Our target is DK306_000402, a small protein of the UPF0235 family from the Terrabacteria group. The site spreads across several strands, their neighbouring loops and one side of a helix, and it mixes charged side chains with hydrophobic ones. The binder is a nanobody.

The target sequence is: MLNTDHDAAAVRIRVRLLPRARGDAIVGRDDSTGESVLRVRVAAPPLDGRANAALVKRLSKALGAARRDVVVVQGERQRDKLVEVRGLSEEELRRRLASD

The starting nanobody is: EVQLAESGGGLVEPGGSLRLSCAASGRDISDLDVGWGRQAPGKQRELVATITRSGRTYYVDSVKGRFTISRDNAKNTVYLQMNSLKPEDTAVYYCNALTQLSGPPFRVSWGQGTQVTVSS

Backbone model:
Amino acid sequence: MLNTDHDAAAVRIRVRLLPRARGDAIVGRDDSTGESVLRVRVAAPPLDGRANAALVKRLSKALGAARRDVVVVQGERQRDKLVEVRGLSEEELRRRLASD
Amino acid sequence: EVQLAESGGGLVEPGGSLRLSCAASGRDISDLDVGWGRQAPGKQRELVATITRSGRTYYVDSVKGRFTISRDNAKNTVYLQMNSLKPEDTAVYYCNALTQLSGPPFRVSWGQGTQVTVSS
């Protein structure tokens, strides 16, 4: 699940997932608590695996990353999730999220 | 840069308890999300518990009700109280911290780990 190489580039994103939306989109971020949270809508229902798969697909697209490198590592059954992205630096990931 | 040092691991009988400590230096933990992961031999590392800078806690289902994560900002230390330990909890436990410069992505820092072994 998690990256086992302590020296490998891995970055985490805190996500608030909004299921049953009209479409899949990254809709902004919420910095209000000092815990920067990326808000993501998905059309998929919040049934086991479906909303998470849609989330992974949408983030993979925005980041230009393989789906295998975008992993929900916490909150699999909750709207508040932690997603690990492998193979990109935090600066590159920030740039790609800003341009989406 | 944050440095993390774990302690408190050891050998314990099933049903026993341990308290792990993660002492941080280089940064105040009041500005960090801190957590614990674990890795059993031959398995992938999994996140076990997280406490955010605002005090929210998250646990993997297999430890809910048995493990409690807490922080002491004055000591710059995060704890994992592990009760009702089972052989399945045997692993190296790693402290991790999420640091952020700007925006949503967090950099992950890991400690060196402390061994927890649950066996008779």

Every structure and every verdict on binding here is computed, not measured. Residues are numbered sequentially along each chain, with no antibody scheme.

At the outset, the nanobody's CDR3 loop lies against the target strand carrying Arg12 and Arg14 and reaches the helix around Glu90, while CDR2 meets target Glu35 and Gln74. Each step makes substitutions in the running best nanobody and is compared with it.

We begin with isoleucine in place of Val108, in CDR3. This form is predicted to grip the target less tightly. Valine rests against target Arg12. Isoleucine adds just one carbon, yet the variant has no reliable pose, so its contacts cannot tell us why. We keep the starting design.

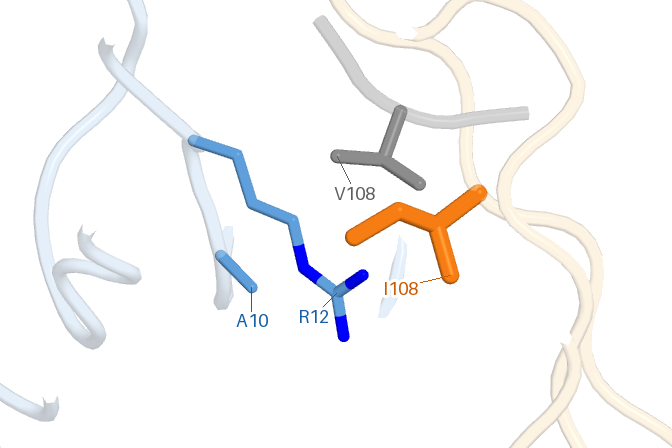
Isoleucine in place of Val108 near target Ala10 and Arg12, with the old side chain gray, the new one orange and target residues blue. In every panel, a dashed line is a polar contact in that particular model; the text goes by what most predictions agree on, which may be fewer bonds.

Next come leucine in place of Ser102 and arginine in place of Val108, both in CDR3. Predicted affinity falls relative to the running best. Ser102 had a backbone hydrogen bond with target Arg94, and the variant cannot be placed with confidence. A positive charge beside target Arg12 may be unwelcome, but we cannot separate the two substitutions.

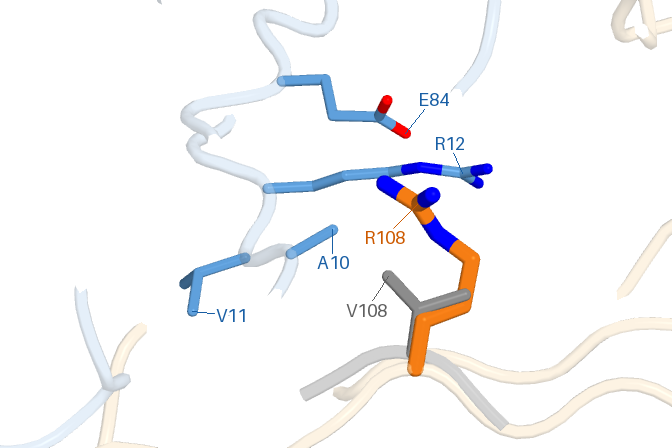
Arginine in place of Val108, overlaid on the earlier pose, near target Arg12 and Glu84.

Now take proline in place of Val108. Of the two designs, the running best is the better predicted binder. Proline restricts the backbone and removes its amide hydrogen at a position touching target Arg12. That might disturb this loop, though without a dependable pose it remains a guess.

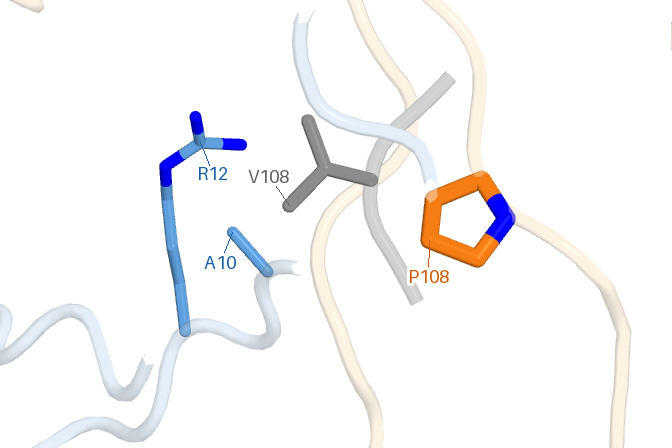
Proline in place of Val108, with target Ala10 and Arg12.

We evaluate tyrosine in place of Phe106, also in CDR3. This binder is predicted to bind more strongly. The residue keeps its backbone pairing with target Arg12, and its ring still lies against Arg12 and Arg14. The added hydroxyl forms a hydrogen bond to the backbone of target Ser36, and binder Val108 gains contact with target Val11. The likely benefit is a new polar bond with the aromatic packing preserved. We carry Tyr106 forward.

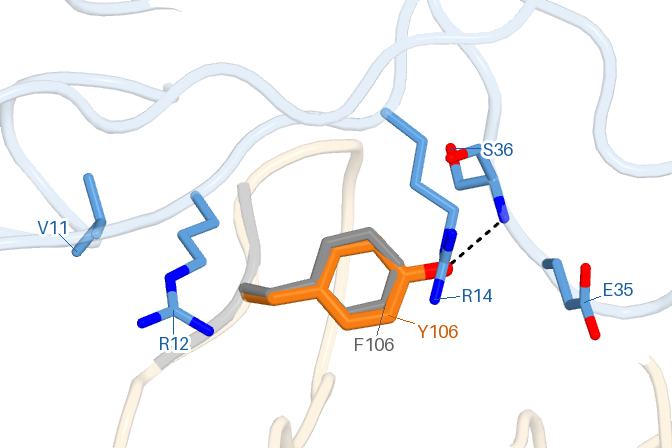
Tyrosine in place of Phe106, with target Arg12, Arg14 and Ser36.

The next step puts tyrosine in place of Asp33, in CDR1, and glutamine in place of Tyr58, in CDR2. The computed verdict is strongly destabilizing for binding. Asp33 formed a salt bridge with target Arg14, and Tyr58 leaned on target Gln74. No trustworthy pose emerges, and losing either the charge or the ring could be responsible.

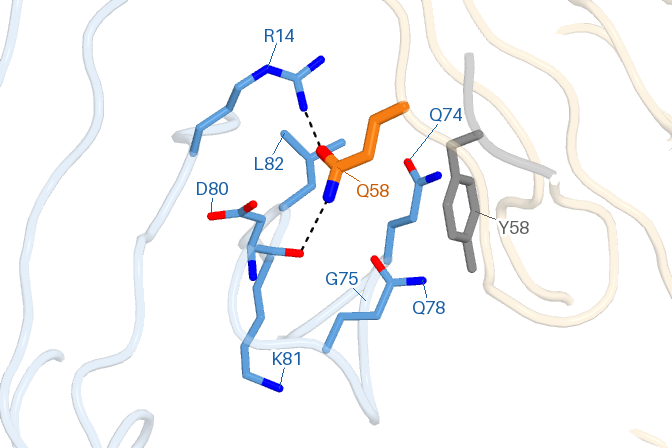
Glutamine in place of Tyr58, near target Gln74, Gln78 and Asp80.

Consider isoleucine in place of Thr52, in CDR2. This form is expected to grip the target far less tightly. Threonine both touches target Glu35 and hydrogen-bonds to it. Isoleucine gives up the hydroxyl and adds bulk to a side chain branched close to the backbone. That combination may fit poorly here, although the variant's placement is uncertain.

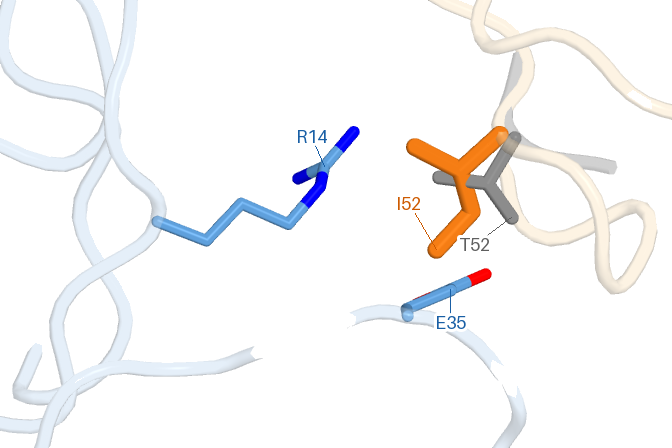
Isoleucine in place of Thr52, overlaid on the earlier pose, with target Arg14 and Glu35.

Then we have aspartate in place of Thr52 with glutamate in place of Ser102. Predicted affinity falls steeply. Aspartate would bring a negative charge up to target Glu35, so repulsion is plausible. But the glutamate also changes the residue that bonded with target Arg94, and there is no firm pose to help divide the blame.

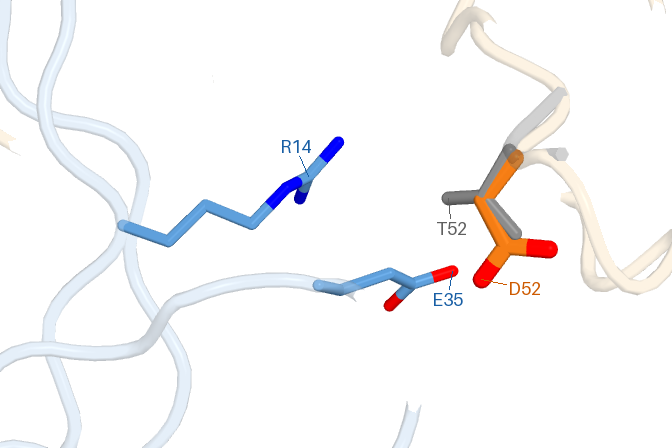
Aspartate in place of Thr52, superimposed on the earlier pose, beside target Arg14 and Glu35.

We turn to asparagine in place of both Arg53, in CDR2, and Ser109, in CDR3. Between this variant and the running best, the predictions favor the running best by a wide margin. Arg53 lay against target Glu35, while Ser109 had no consistent partner. Removing a positive charge near that glutamate may matter, but the modelled complex is too uncertain to say.

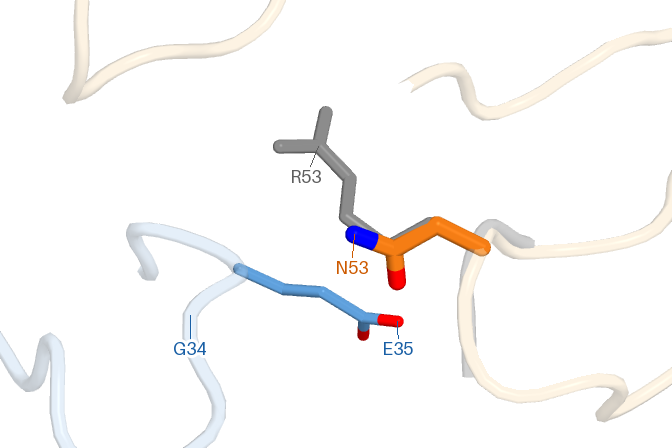
Asparagine in place of Arg53, overlaid on the earlier pose, with target Gly34 and Glu35.

Now we evaluate arginine in place of Tyr58 and serine in place of Gln100, in CDR3. This binder is predicted to bind much more weakly. Gln100 only brushed target Gly34 and Ser36, whereas Tyr58 sat against target Gln74. The new contacts cannot be read reliably. Both steps that remove this ring fare badly, which hints at its value, though neither isolates it.

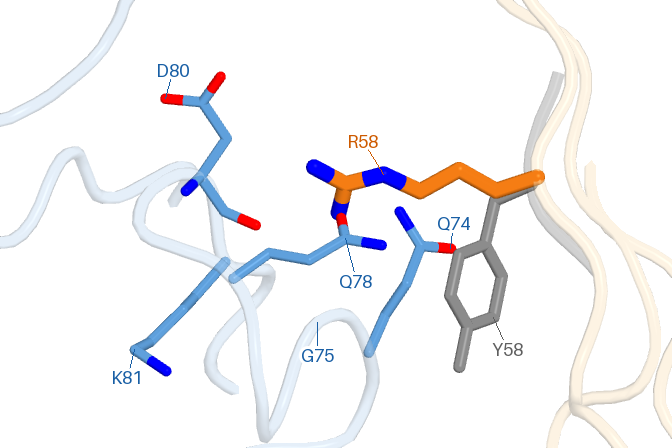
Arginine in place of Tyr58, laid onto the earlier pose, near target Gln74, Gln78 and Asp80.

What about arginine in place of Tyr106? The change is computed to be strongly destabilizing for binding. Tyrosine lay against target Arg12 and Arg14 and reached the backbone of Ser36. The variant finds no convincing pose. Presumably a flat, neutral ring suits those two arginines much better than another positive charge does.

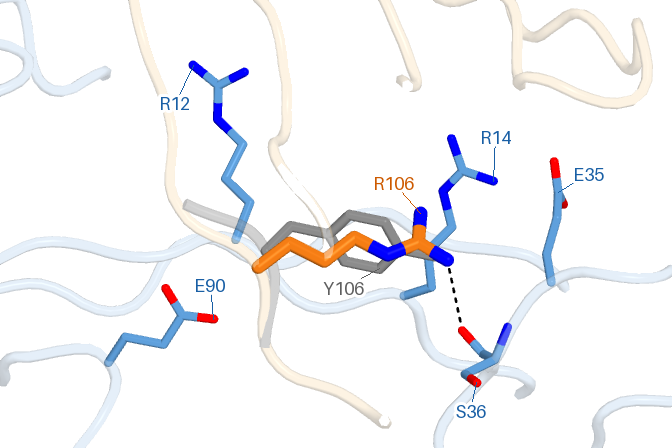
Arginine in place of Tyr106, with target Arg12, Arg14 and Ser36.

Next are glycine in place of Tyr106 and phenylalanine in place of Val108. This form is modelled to grip less tightly, and its pose shifts. Gly106 trades the tyrosine's contacts for a backbone hydrogen bond to target Glu90, which binder Thr99 now touches too. Phe108 finds no lasting partner where valine had target Val11 and Arg12. Farther away, binder Asp33 and Asp61 lose their salt bridges to target Arg14 and Arg77, and binder Leu47 leaves target Val73. This stretch of CDR3 seems to help position the whole nanobody. The Tyr106 design remains the running best.

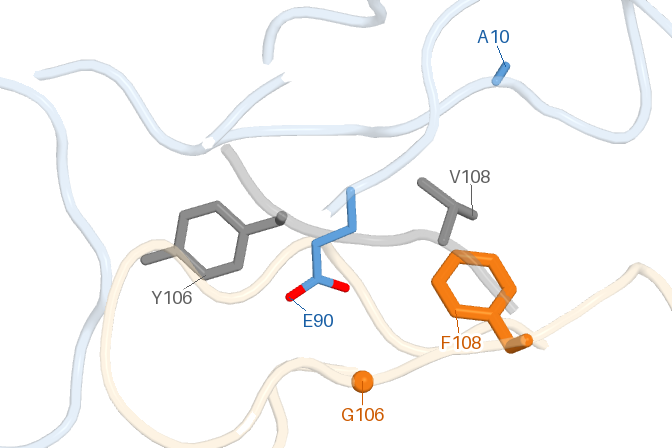
Glycine in place of Tyr106 and phenylalanine in place of Val108, with the old binder laid onto the new pose, near target Ala10 and Glu90.

Now take methionine in place of Thr52 and isoleucine in place of Pro105, in CDR3. Predicted affinity rises steeply. Methionine gives up the hydrogen bond to target Glu35 but lies against both Glu35 and Arg14. So that bond is dispensable here, and a flexible, unbranched chain may fit where isoleucine did not.

On the target helix, binder Ile105 keeps proline's contacts with Leu93 and Arg94 and exchanges Glu90 for Leu97, a more natural partner for a hydrocarbon. Binder Leu101 picks up target Glu90. Binder Pro104 leaves target Leu97, meets Ile13 and pairs its backbone with that of Arg14. Meanwhile, target Glu35 loses its contact with binder Arg53 and is no longer close to the like charge of binder Asp33. Neither substitution can take sole credit, and both go forward.

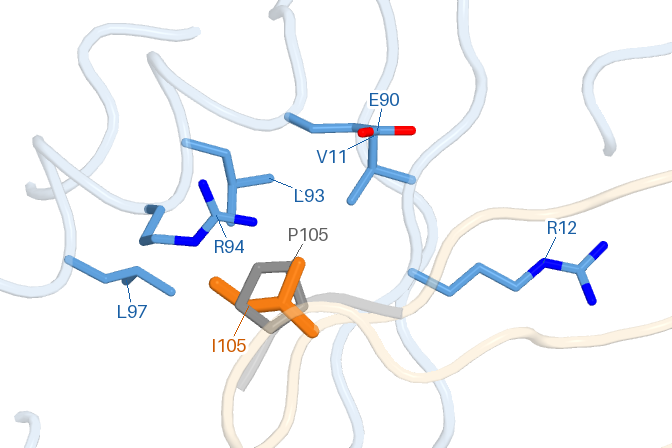
Isoleucine in place of Pro105, with target Glu90, Leu93, Arg94 and Leu97.

We move to tryptophan in place of Tyr58. Of the variant and the running best, neither is clearly the better predicted binder. Tyrosine by now touches target Gln74 and Gln78, while tryptophan keeps only Gln74. Another aromatic ring appears acceptable, but its extra size brings no evident benefit, so Tyr58 stays.

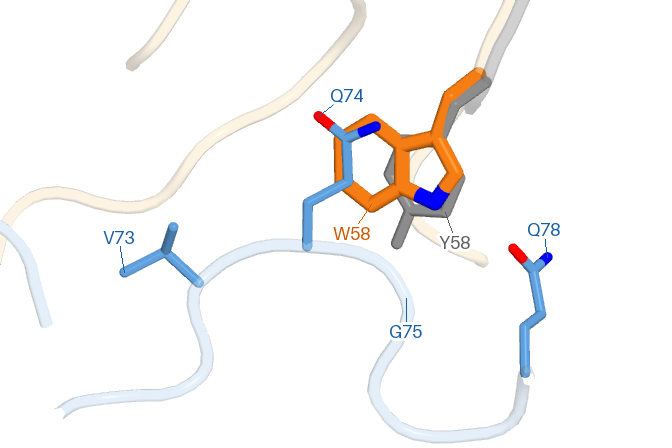
Tryptophan in place of Tyr58, with target Gln74 and Gln78.

We next evaluate leucine in place of Pro104, in CDR3. This binder is expected to bind more weakly. Like proline, leucine contacts target Arg29, Ser36, Val37 and Leu38. It gains target Leu97, and binder Ile105 gains target Val11. However, the contact with target Ile13 and the backbone pairing with Arg14 disappear, as does the salt bridge from binder Arg56 to target Asp80. Proline probably holds the loop in a shape worth more than the extra hydrophobic reach, and we keep it.

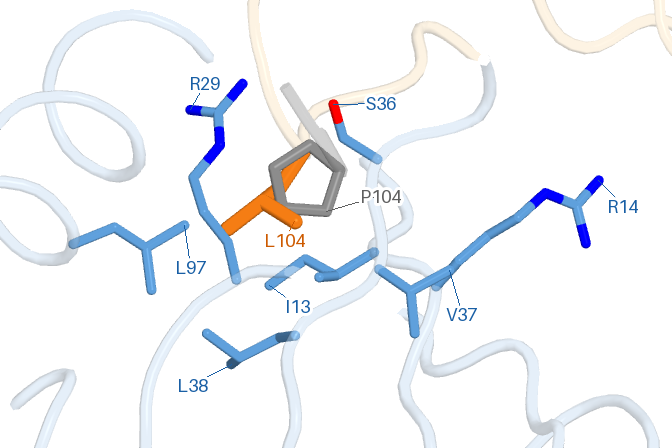
Leucine in place of Pro104, among target Ile13, Arg14, Arg29, Leu38 and Leu97.

Then come isoleucine in place of Leu101 and proline in place of Val108, both in CDR3. The computed verdict is stabilizing for binding. Ile101 touches target Glu90 just as leucine did. Pro108 stays against target Arg12 but loses the packing and backbone hydrogen bond that valine had by now made with target Ala10. Binder Ser54 gains contact with target Glu35. These contacts do not readily explain the gain. Proline alone was unfavorable in the starting design, so either Ile101 or the earlier substitutions may make the difference. Both are carried forward.

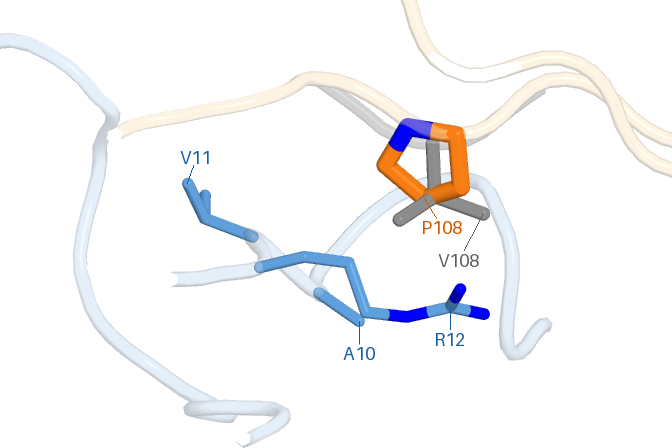
Proline in place of Val108, with target Ala10, Val11 and Arg12.

Consider valine in place of Ile105 and aspartate in place of Pro108. Predicted affinity falls relative to the running best. The shorter valine retains target Leu93 but no longer reaches Arg94 or Leu97. Aspartate stays against target Arg12 and forms a salt bridge with it, yet also sits near the negative charge of target Glu84. Binder Asn96 loses its hydrogen bond to target Arg12, and binder Leu47 moves from target Val73 to Gln74. The new salt bridge apparently cannot offset the accompanying costs.

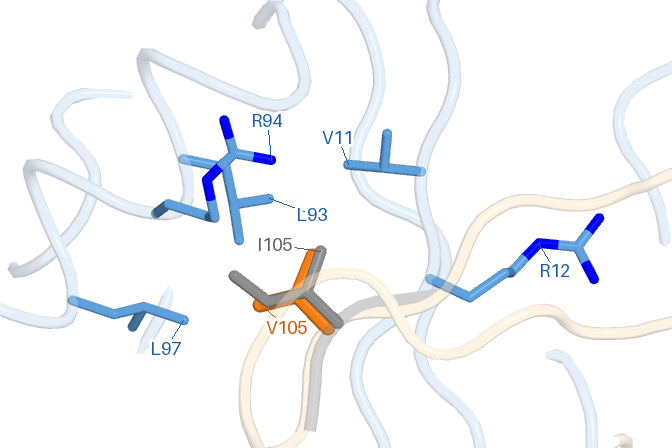
Valine in place of Ile105, with target Leu93, Arg94 and Leu97.

The best design overall therefore carries Met52, Ile101, Ile105, Tyr106 and Pro108. It is predicted to bind far better than the starting nanobody, with a confidently modelled interface.

Its sequence is: EVQLAESGGGLVEPGGSLRLSCAASGRDISDLDVGWGRQAPGKQRELVATIMRSGRTYYVDSVKGRFTISRDNAKNTVYLQMNSLKPEDTAVYYCNALTQISGPIYRPSWGQGTQVTVSS

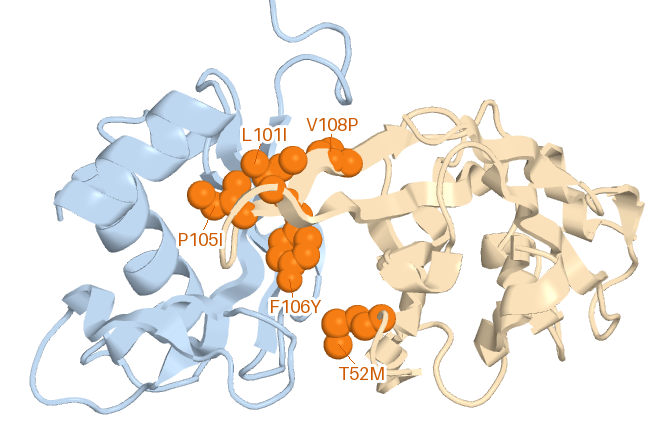
The whole final complex, with the target pale blue, the binder pale orange and the side chains that differ from the start as orange spheres.

So what does this target want? The predictions favor a CDR3 that pairs its backbone with the target strand at Arg12 and Arg14. The clearest evidence is for tyrosine at binder position 106, offering a ring to that arginine-rich surface, and proline at 104, nestled by target Ile13, Val37 and Leu38. With support only from paired substitutions, they also favor isoleucine at 105, long enough to span target Leu93 and Leu97, a flexible methionine at 52, and isoleucine at 101 together with proline at 108. Around these, the favored designs keep an aromatic ring at 58 against target Gln74, and salt bridges from binder Asp33, Arg56, Asp61 and Arg107.

The predictions discourage removing the rings at 58 and 106, placing isoleucine at 52, and bringing like charges up to the target's arginines or glutamates. Position 108 calls for particular care, since the same proline appears in a weaker predicted binder in one setting and a stronger one in another.